# Reading a minibinder's interface with an acetyltransferase

The surface covered here belongs to a Bacillota enzyme, [ribosomal protein bS18]-alanine N-acetyltransferase. It spans several strands, their neighbouring loops and a few helical positions, mixing aromatic side chains with charged ones. The binder has 66 residues, arranged as an N-terminal loop and two helices.

Target sequence: MEIDFMREEDLDAIMEIEKVSFPTPWTRAAYLAELENDFSFYRVIRLEGKVVGYAGVWLIVDEGHITNIAVHPEYRQHRMGETLMEEIINYVKQRGAVGITLEVRPSNQAALRLYHKMGFIPTGVRKGYYSDTGEEAIIMWKYLNVKLNTAVT

Starting binder: MRRLRPTEHWSEKEQRLLAQIRELIREHRALQRKPNRSDEDLRRIRELRKEIKRLFEEFVEELARQ

Predicted starting complex, target first:
Amino acid sequence: MEIDFMREEDLDAIMEIEKVSFPTPWTRAAYLAELENDFSFYRVIRLEGKVVGYAGVWLIVDEGHITNIAVHPEYRQHRMGETLMEEIINYVKQRGAVGITLEVRPSNQAALRLYHKMGFIPTGVRKGYYSDTGEEAIIMWKYLNVKLNTAVT
Amino acid sequence: MRRLRPTEHWSEKEQRLLAQIRELIREHRALQRKPNRSDEDLRRIRELRKEIKRLFEEFVEELARQ
Repeated sequence: MEIDFMREEDLDAIMEIEKVSFPTPWTRAAYLAELENDFSFYRVIRLEGKVVGYAGVWLIVDEGHITNIAVHPEYRQHRMGETLMEEIINYVKQRGAVGITLEVRPSNQAALRLYHKMGFIPTGVRKGYYSDTGEEAIIMWKYLNVKLNTAVT
Repeated sequence: MRRLRPTEHWSEKEQRLLAQIRELIREHRALQRKPNRSDEDLRRIRELRKEIKRLFEEFVEELARQ
């Protein structure tokens, strides 16, 4: 298992995952734009050389705003989502983020359990956020404690 | 979890907001990398931080209206 930068040559595999994961997949052009975006950070996860998942985050000053996370359906039970989330969280934490946030459907109970396990806490809702169902989005935050200077002063 | 709606479905206002945010983030980073920041540079950094966050909240609110 290997985590790597998302690159243009990964986009064919990413588009296949998009199509099976989301009712309104992003286009290839949208992902190309994200690779040029100064405040975005995208990773892929590979199993035996095959791209099986990806995640992205926008670093807005001192806040991480997760844009995408997806794992191919055949690999969802292998902790790939958790590993991608850890990579994204560590990236923004190393760059001084005080928190990281995401939006999730109430109907996605597996994702809610994972995010709660990872220390995300619900803080609000956005009404009508998911256009396919009219579902609200649950806004969740994980607050990132800056390491206390307990070992050195 | 999903993600932001596909970019081809963003309104013209949403696109303008993100473009403005992008430019302010570039200015913020340039000032943070400046080796000999003045008091005016530090004040501008604080102003940029506030403005970027305000605009990003507006952007997210605009996305939710769709």

Every structure and binding effect described here is a computed prediction, not a measurement. Each step makes one or more replacements in the binder and compares the result with the reference, the best design so far.

## Helix 2 and the target's acidic edge

Step 1 is R5L/K53F/E61Q. Binder R5 grazes target W26, K53 touches target V61 and forms salt bridges with D62 and E63, and E61 pairs with target R126. Would this variant hurt the binder's grip?

Prediction: No, binding should hold steady, and the reference stays. F53 lies against target I60, V61 and E63, L5 makes a backbone hydrogen bond to W26, and Q61 only brushes R126. Either the lost salt bridges matter little or the new contacts compensate.

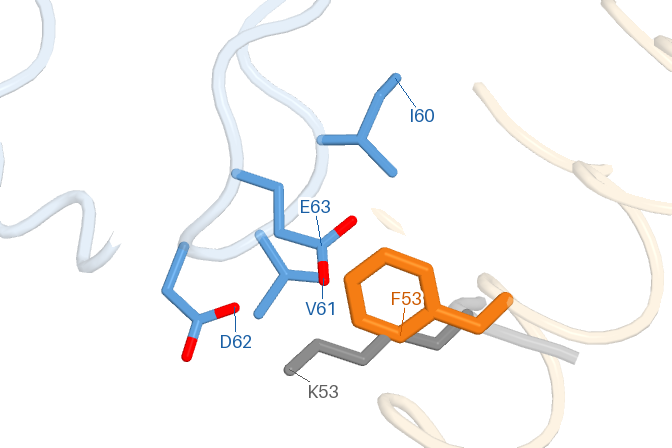
K53F beside target I60, V61, D62 and E63, with the old side chain gray, the new one orange and target residues blue. Only one of the repeated predictions is pictured each time, with dashes for its possible hydrogen bonds; the text follows the consensus of the predictions, so the two can differ.

Step 2 is K53L alone, again removing the lysine that pairs with target D62 and E63. What is the consequence for binding?

Prediction: Enhanced binding, so K53L enters the reference. L53 rests against target E63, and binder R49 settles closer against D62. A compact, helix-friendly leucine may suit this spot better than a flexible lysine, whose exposed salt bridges compete with water.

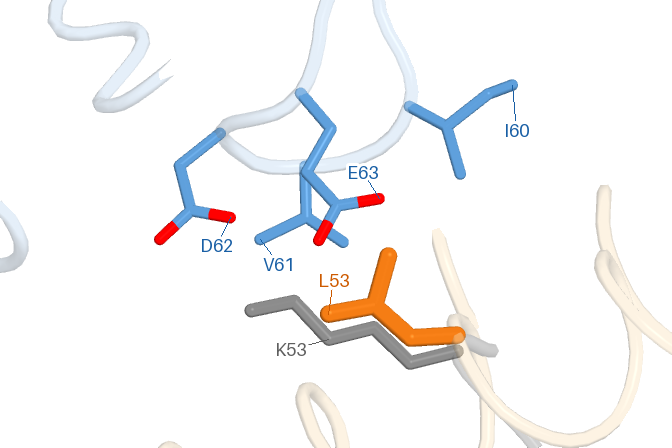
K53L with target I60, V61, D62 and E63.

## The N-terminal loop and the helical face

Step 3 is R2S/F59W. Binder R2 hydrogen-bonds to target N68, while F59 leans on target W58. Is this variant worth synthesizing for tighter binding?

Prediction: No, it probably binds far worse, and it is dropped. S2 hydrogen-bonds to target E103 and the I66 backbone, and W59 still meets W58. These contacts do not explain the loss, and this step cannot separate the replacements.

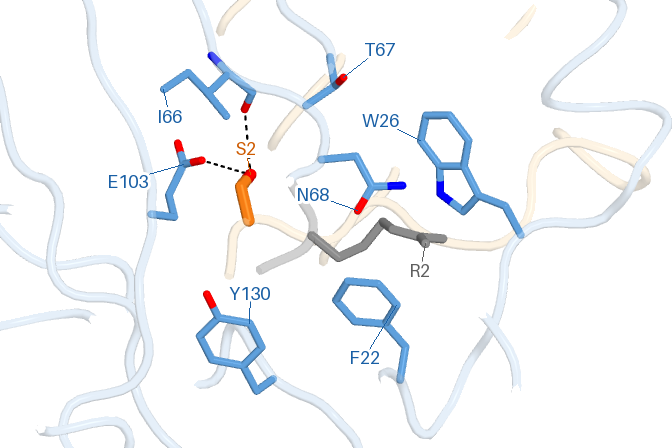
R2S among target F22, W26, I66, T67, N68, E103 and Y130.

Step 4 is M1L/Q15R/I45L. Binder M1 nestles among target I66, I69, L102 and Y115, while Q15 and I45 have no lasting target contact. Would one anticipate weaker binding?

Prediction: No, one would anticipate better binding, and all three replacements join the reference. L1 touches target I69 and L102 and forms a backbone hydrogen bond with I69. R15 and L45 stay off the interface but could help the helices, so no single replacement earns the credit.

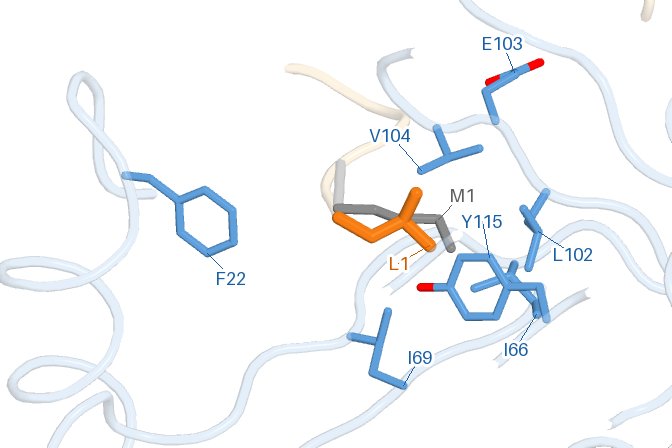
M1L with target I66, I69, L102 and Y115.

Step 5 is R49H/V60A. Binder R49 lies along target V61 and forms a salt bridge with D62, and V60 rests on target R126. Would this pair loosen the grip?

Prediction: Yes, it should weaken binding, so the reference is unchanged. H49 keeps target V61 but offers D62 a hydrogen bond in place of the salt bridge, and A60 hardly reaches R126. Either shorter side chain could be responsible.

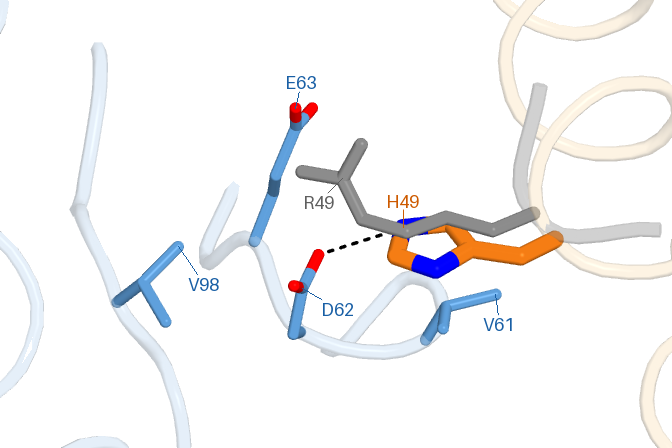
R49H near target V61, D62, E63 and V98.

Step 6 is F59W by itself, enlarging the binder ring that touches target W58. How does binding respond?

Prediction: Greatly reduced binding, and F59 stays. W59 still contacts target W58, so the contacts offer no explanation, though the larger ring may crowd the interface or the binder's own helices. This replacement alone could account for the loss in step 3.

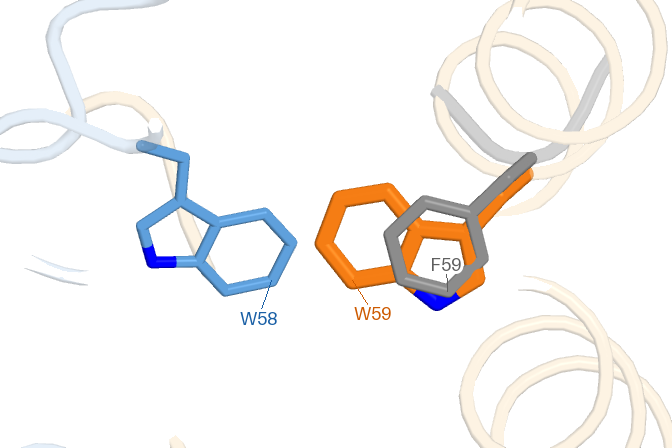
F59W next to target W58.

Step 7 is R22A/E57W/A64E. Binder R22 lies against target F39, E57 forms a salt bridge with target R126, and A64 touches target Y129. Is this one worth making for a tighter complex?

Prediction: No, it probably binds worse, and it is set aside. W57 meets target H65 and E64 takes over the pairing with R126, but A22 scarcely reaches F39 and binder V60 loses R126. Moving the salt bridge apparently does not make up for the other changes.

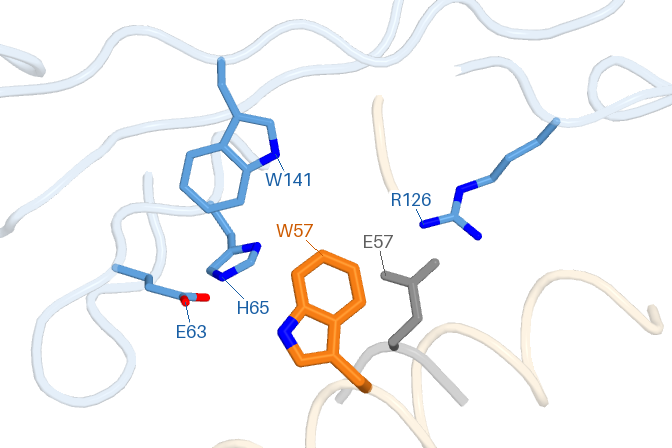
E57W with target E63, H65, R126 and W141.

Step 8 is L1M/L18M. Binder L1 contacts target I69 and L102, and L18 touches target W58. Should we expect this variant to bind less well than the reference?

Prediction: No, better binding is expected, and it becomes the reference. M1 sits against target I66 and I69, while M18 reaches both F39 and W58. Flexible methionine may fit well between these aromatics, although the replacements are not separated here. Position 1 has now changed in both directions within improved designs, leaving no clear preference.

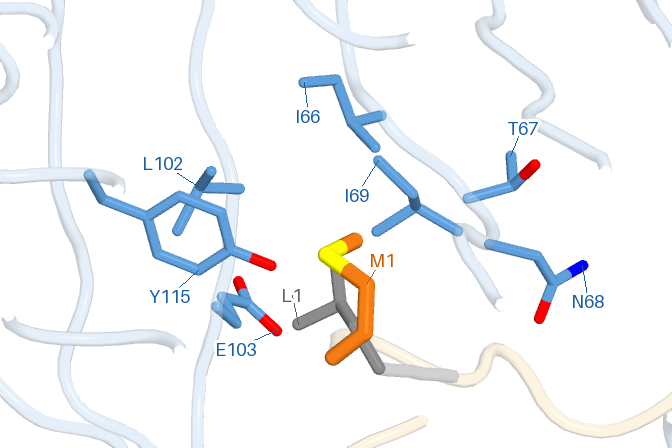
L1M with target I66, I69, L102 and Y115.

## Around target R126, and back along the binder's loops

Step 9 is V60K, placing a positive charge where the binder's valine rests on target R126. Would it hurt the grip?

Prediction: No, binding should stay about the same, and V60 is retained. K60 hydrogen-bonds to target H65 and forms a salt bridge with E103, but also lies against the positive R126. Attraction and repulsion plausibly cancel.

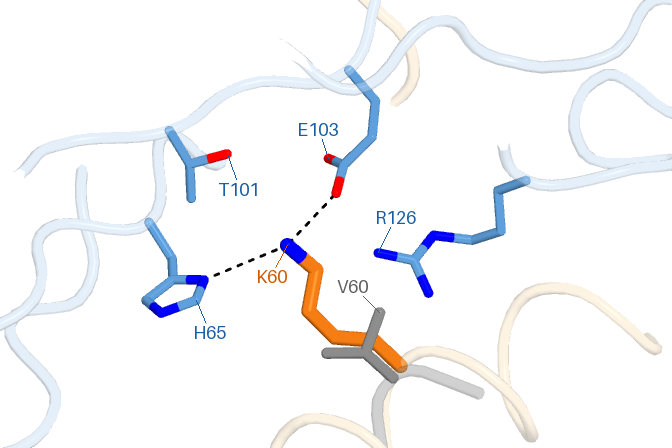
K60 replacing V60 among target H65, T101, E103 and R126.

Step 10 is R3L/R22M. Binder R3 pairs with target E18, lies against F22 and W26, and hydrogen-bonds to N68. Binder R22 touches target F39 and hydrogen-bonds to N37. What happens to binding?

Prediction: Reduced binding, so both arginines stay. L3 shifts to target T67 and M22 keeps only F39, while binder R2 takes over E18 and F22. Arginine can both cover an aromatic ring and donate hydrogen bonds, and losing that combination at either position may be the cost.

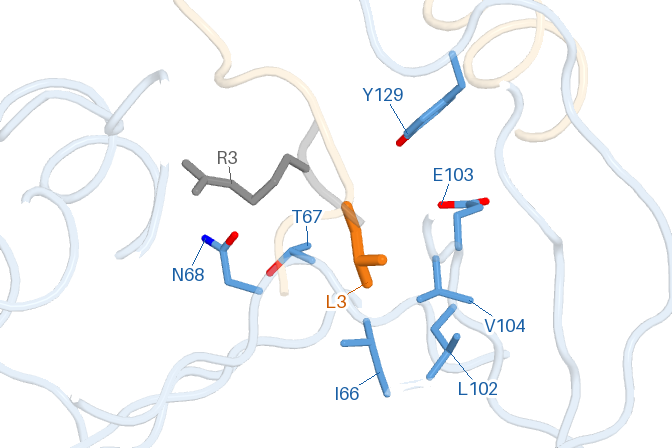
R3L with target I66, T67, N68 and E103.

Step 11 is R37K, at a binder loop position with no persistent target contact. Is it worth synthesizing to tighten binding?

Prediction: Probably not; binding looks unchanged, and the reference stands. K37 also stays clear of the target. Binder R2 nevertheless replaces R3 at target E18 and F22, suggesting that these arginines can trade places at little cost.

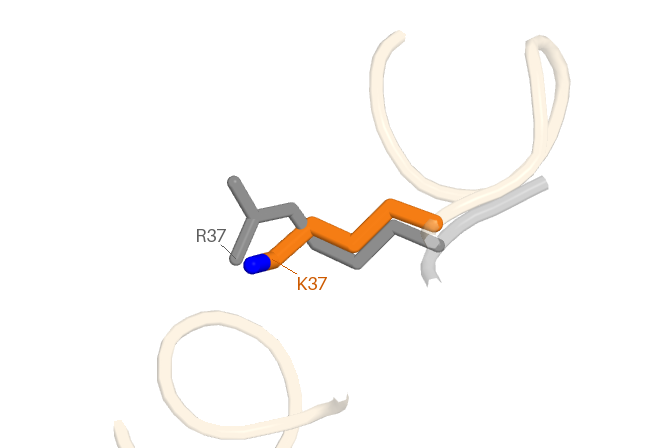
R37K, with no target residue close enough to be drawn.

Step 12 is L4I/E61D. Binder L4 touches target W58 and hydrogen-bonds through its backbone to W26, while E61 only skims target R126. Would one anticipate a weaker binder?

Prediction: No, comparable binding is anticipated, and neither replacement is kept. I4 preserves leucine's contacts and adds target T67, and D61 forms a salt bridge with R126. These additions may be too peripheral to matter.

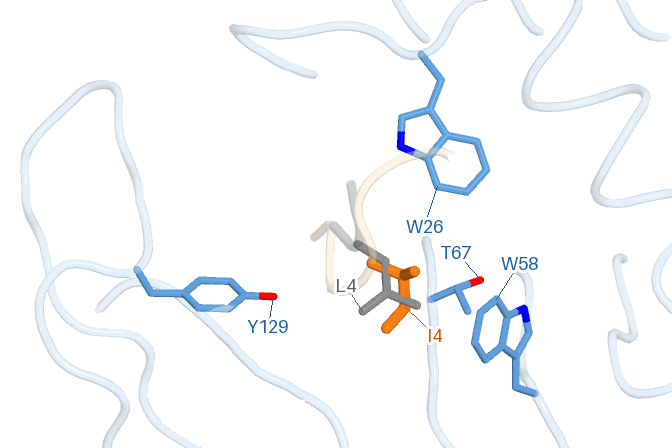
L4I with target W26, W58, T67 and Y129.

Step 13 is K50A/V60K. Binder K50 has no regular partner on the target, and V60 contacts target R126. Would the grip suffer?

Prediction: No, it should hold steady, leaving the reference in place. A50 makes no lasting contact, and K60 again reaches target H65 and E103 beside R126. The lysine at position 50 seems dispensable.

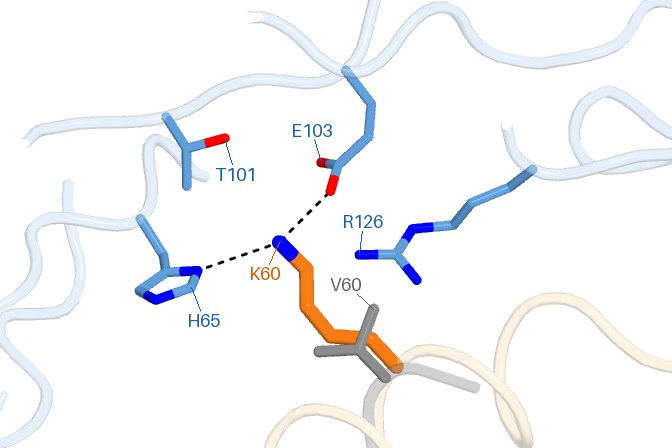
V60K with target H65, T101, E103 and R126.

Step 14 is L4I alone, at the binder position that meets target W26 and W58. What does it do to binding?

Prediction: Essentially unaltered binding, so L4 remains. I4 keeps both contacts, as one might expect when the size of the side chain is conserved and the hydrogen bond comes from the backbone.

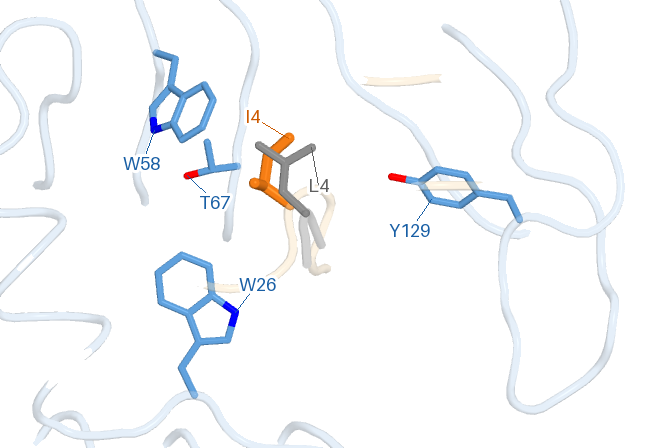
L4I beside target W26, W58, T67 and Y129.

Step 15 is V60K/E61D. Binder V60 rests on target R126, which neighbouring E61 only brushes. Is the combination worth making for higher affinity?

Prediction: Probably not; affinity looks unchanged, as does the reference. K60 pairs with target E103 and D61 with R126, but K60 still sits near a like charge, and binder R2 and R29 lose hydrogen bonds to the target's backbone. Extra salt bridges need not bring a net gain.

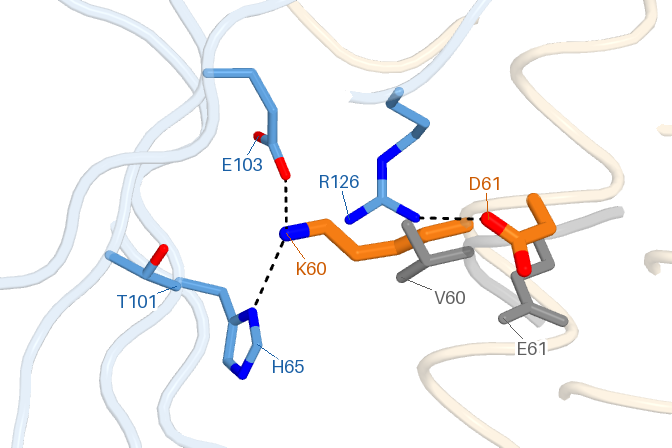
V60K/E61D with target H65, T101, E103 and R126.

## Helix 1 and the target's F39 loop

Step 16 is L4I/M18L. Binder L4 meets target W26 and W58, and M18 spans target F39 and W58. Would one expect weaker binding than the reference?

Prediction: Yes, weaker binding is expected, and the variant is dropped. Since L4I alone is neutral, M18L is the likely cause, consistent with step 8. I4 keeps its partners and L18 still touches both aromatics, so any advantage of methionine presumably lies in finer details of fit.

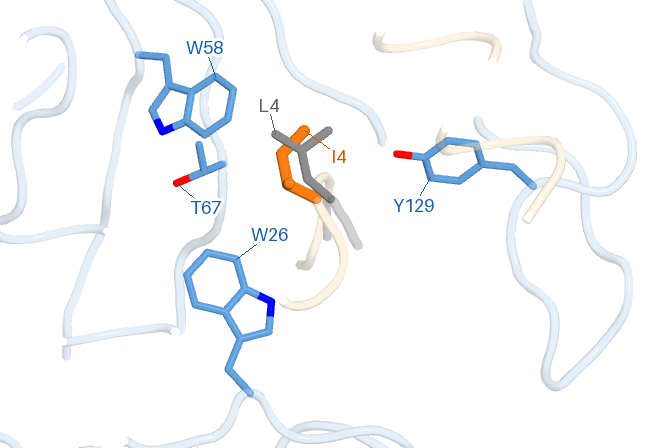
L4I among target W26, W58, T67 and Y129.

Step 17 is I25T/P35G/V60K. Binder I25 touches target F39, P35 has no stable target contact, and V60 lies on target R126. Would these replacements hurt the grip?

Prediction: No, binding should be much the same, and the reference carries on. T25 lets go of target F39, G35 stays off the interface, and K60 repeats its earlier contacts. The I25 contact appears expendable, perhaps because binder M18 and R22 also cover F39.

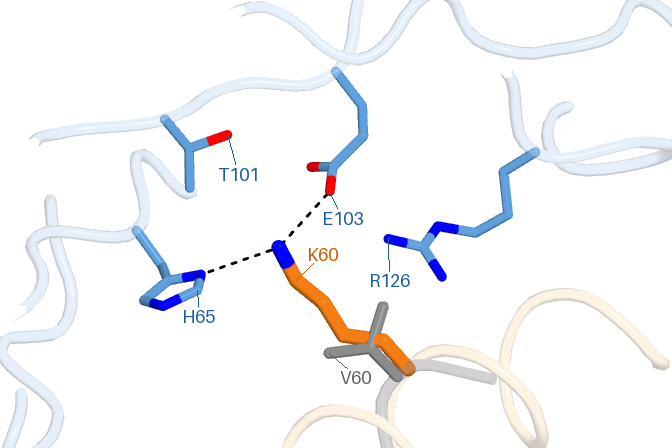
V60K near target H65, T101, E103 and R126.

Step 18 is R2Y/R29N/R46S. Binder R2 holds target E103 through a salt bridge and a backbone hydrogen bond, though it sits near R126. R29 grips the side chain and backbone of target D38, and R46 has no steady partner. What is the effect on binding?

Prediction: Reduced binding, so the reference is kept. Y2 only grazes target E103, Y129 and Y130, and neither N29 nor S46 holds a contact. Losing arginines at the target's acidic residues is a plausible cause, though the blame cannot be divided.

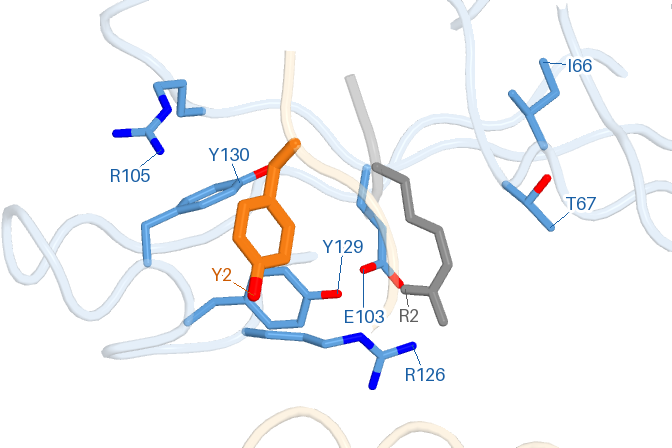
R2Y with target E103, R105, R126, Y129 and Y130.

## The whole interface

The best design overall comes from step 8 and differs from the start by Q15R/L18M/I45L/K53L. It is predicted to bind far better than the starting design, with a confidently modelled interface.

Final binder: MRRLRPTEHWSEKERRLMAQIRELIREHRALQRKPNRSDEDLRRLRELRKEILRLFEEFVEELARQ

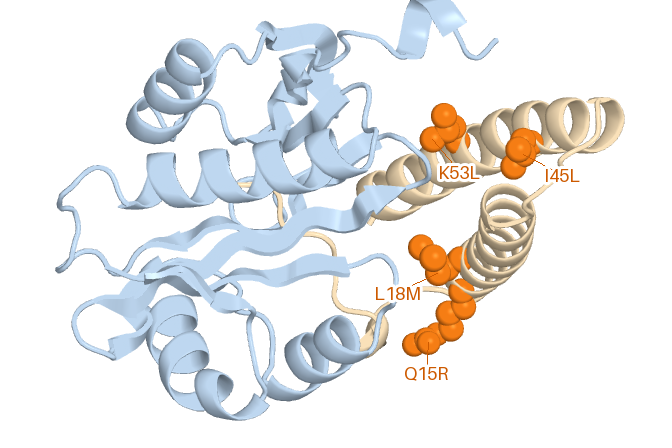
The whole final complex, with the target pale blue, the binder pale orange and side chains that differ from the start as orange spheres.

The predictions favor a hydrophobic patch over target W58, supplied by binder L4, W10, M18, F56 and F59. Position 18 does better with methionine, which also reaches target F39, than with leucine. Position 4 accepts leucine or isoleucine, and position 53, beside target E63, favors leucine over lysine. At the N-terminus, methionine and leucine both fit against target I69.

Around that patch, the predictions favor keeping the binder's arginines: R2 and R3 near target E103, E18 and F22, R22 at N37 and F39, R29 at D38, and R49 at D62. The same goes for binder E57 opposite target R126. This evidence is less specific, because each is replaced only alongside other residues.

The clearest thing to avoid is tryptophan at binder position 59. Trimming side chains that lie against the target's rim also tends to accompany weaker predicted binding, although I25T is tolerated, and adding salt bridges from positions 60 and 61 brings no predicted gain.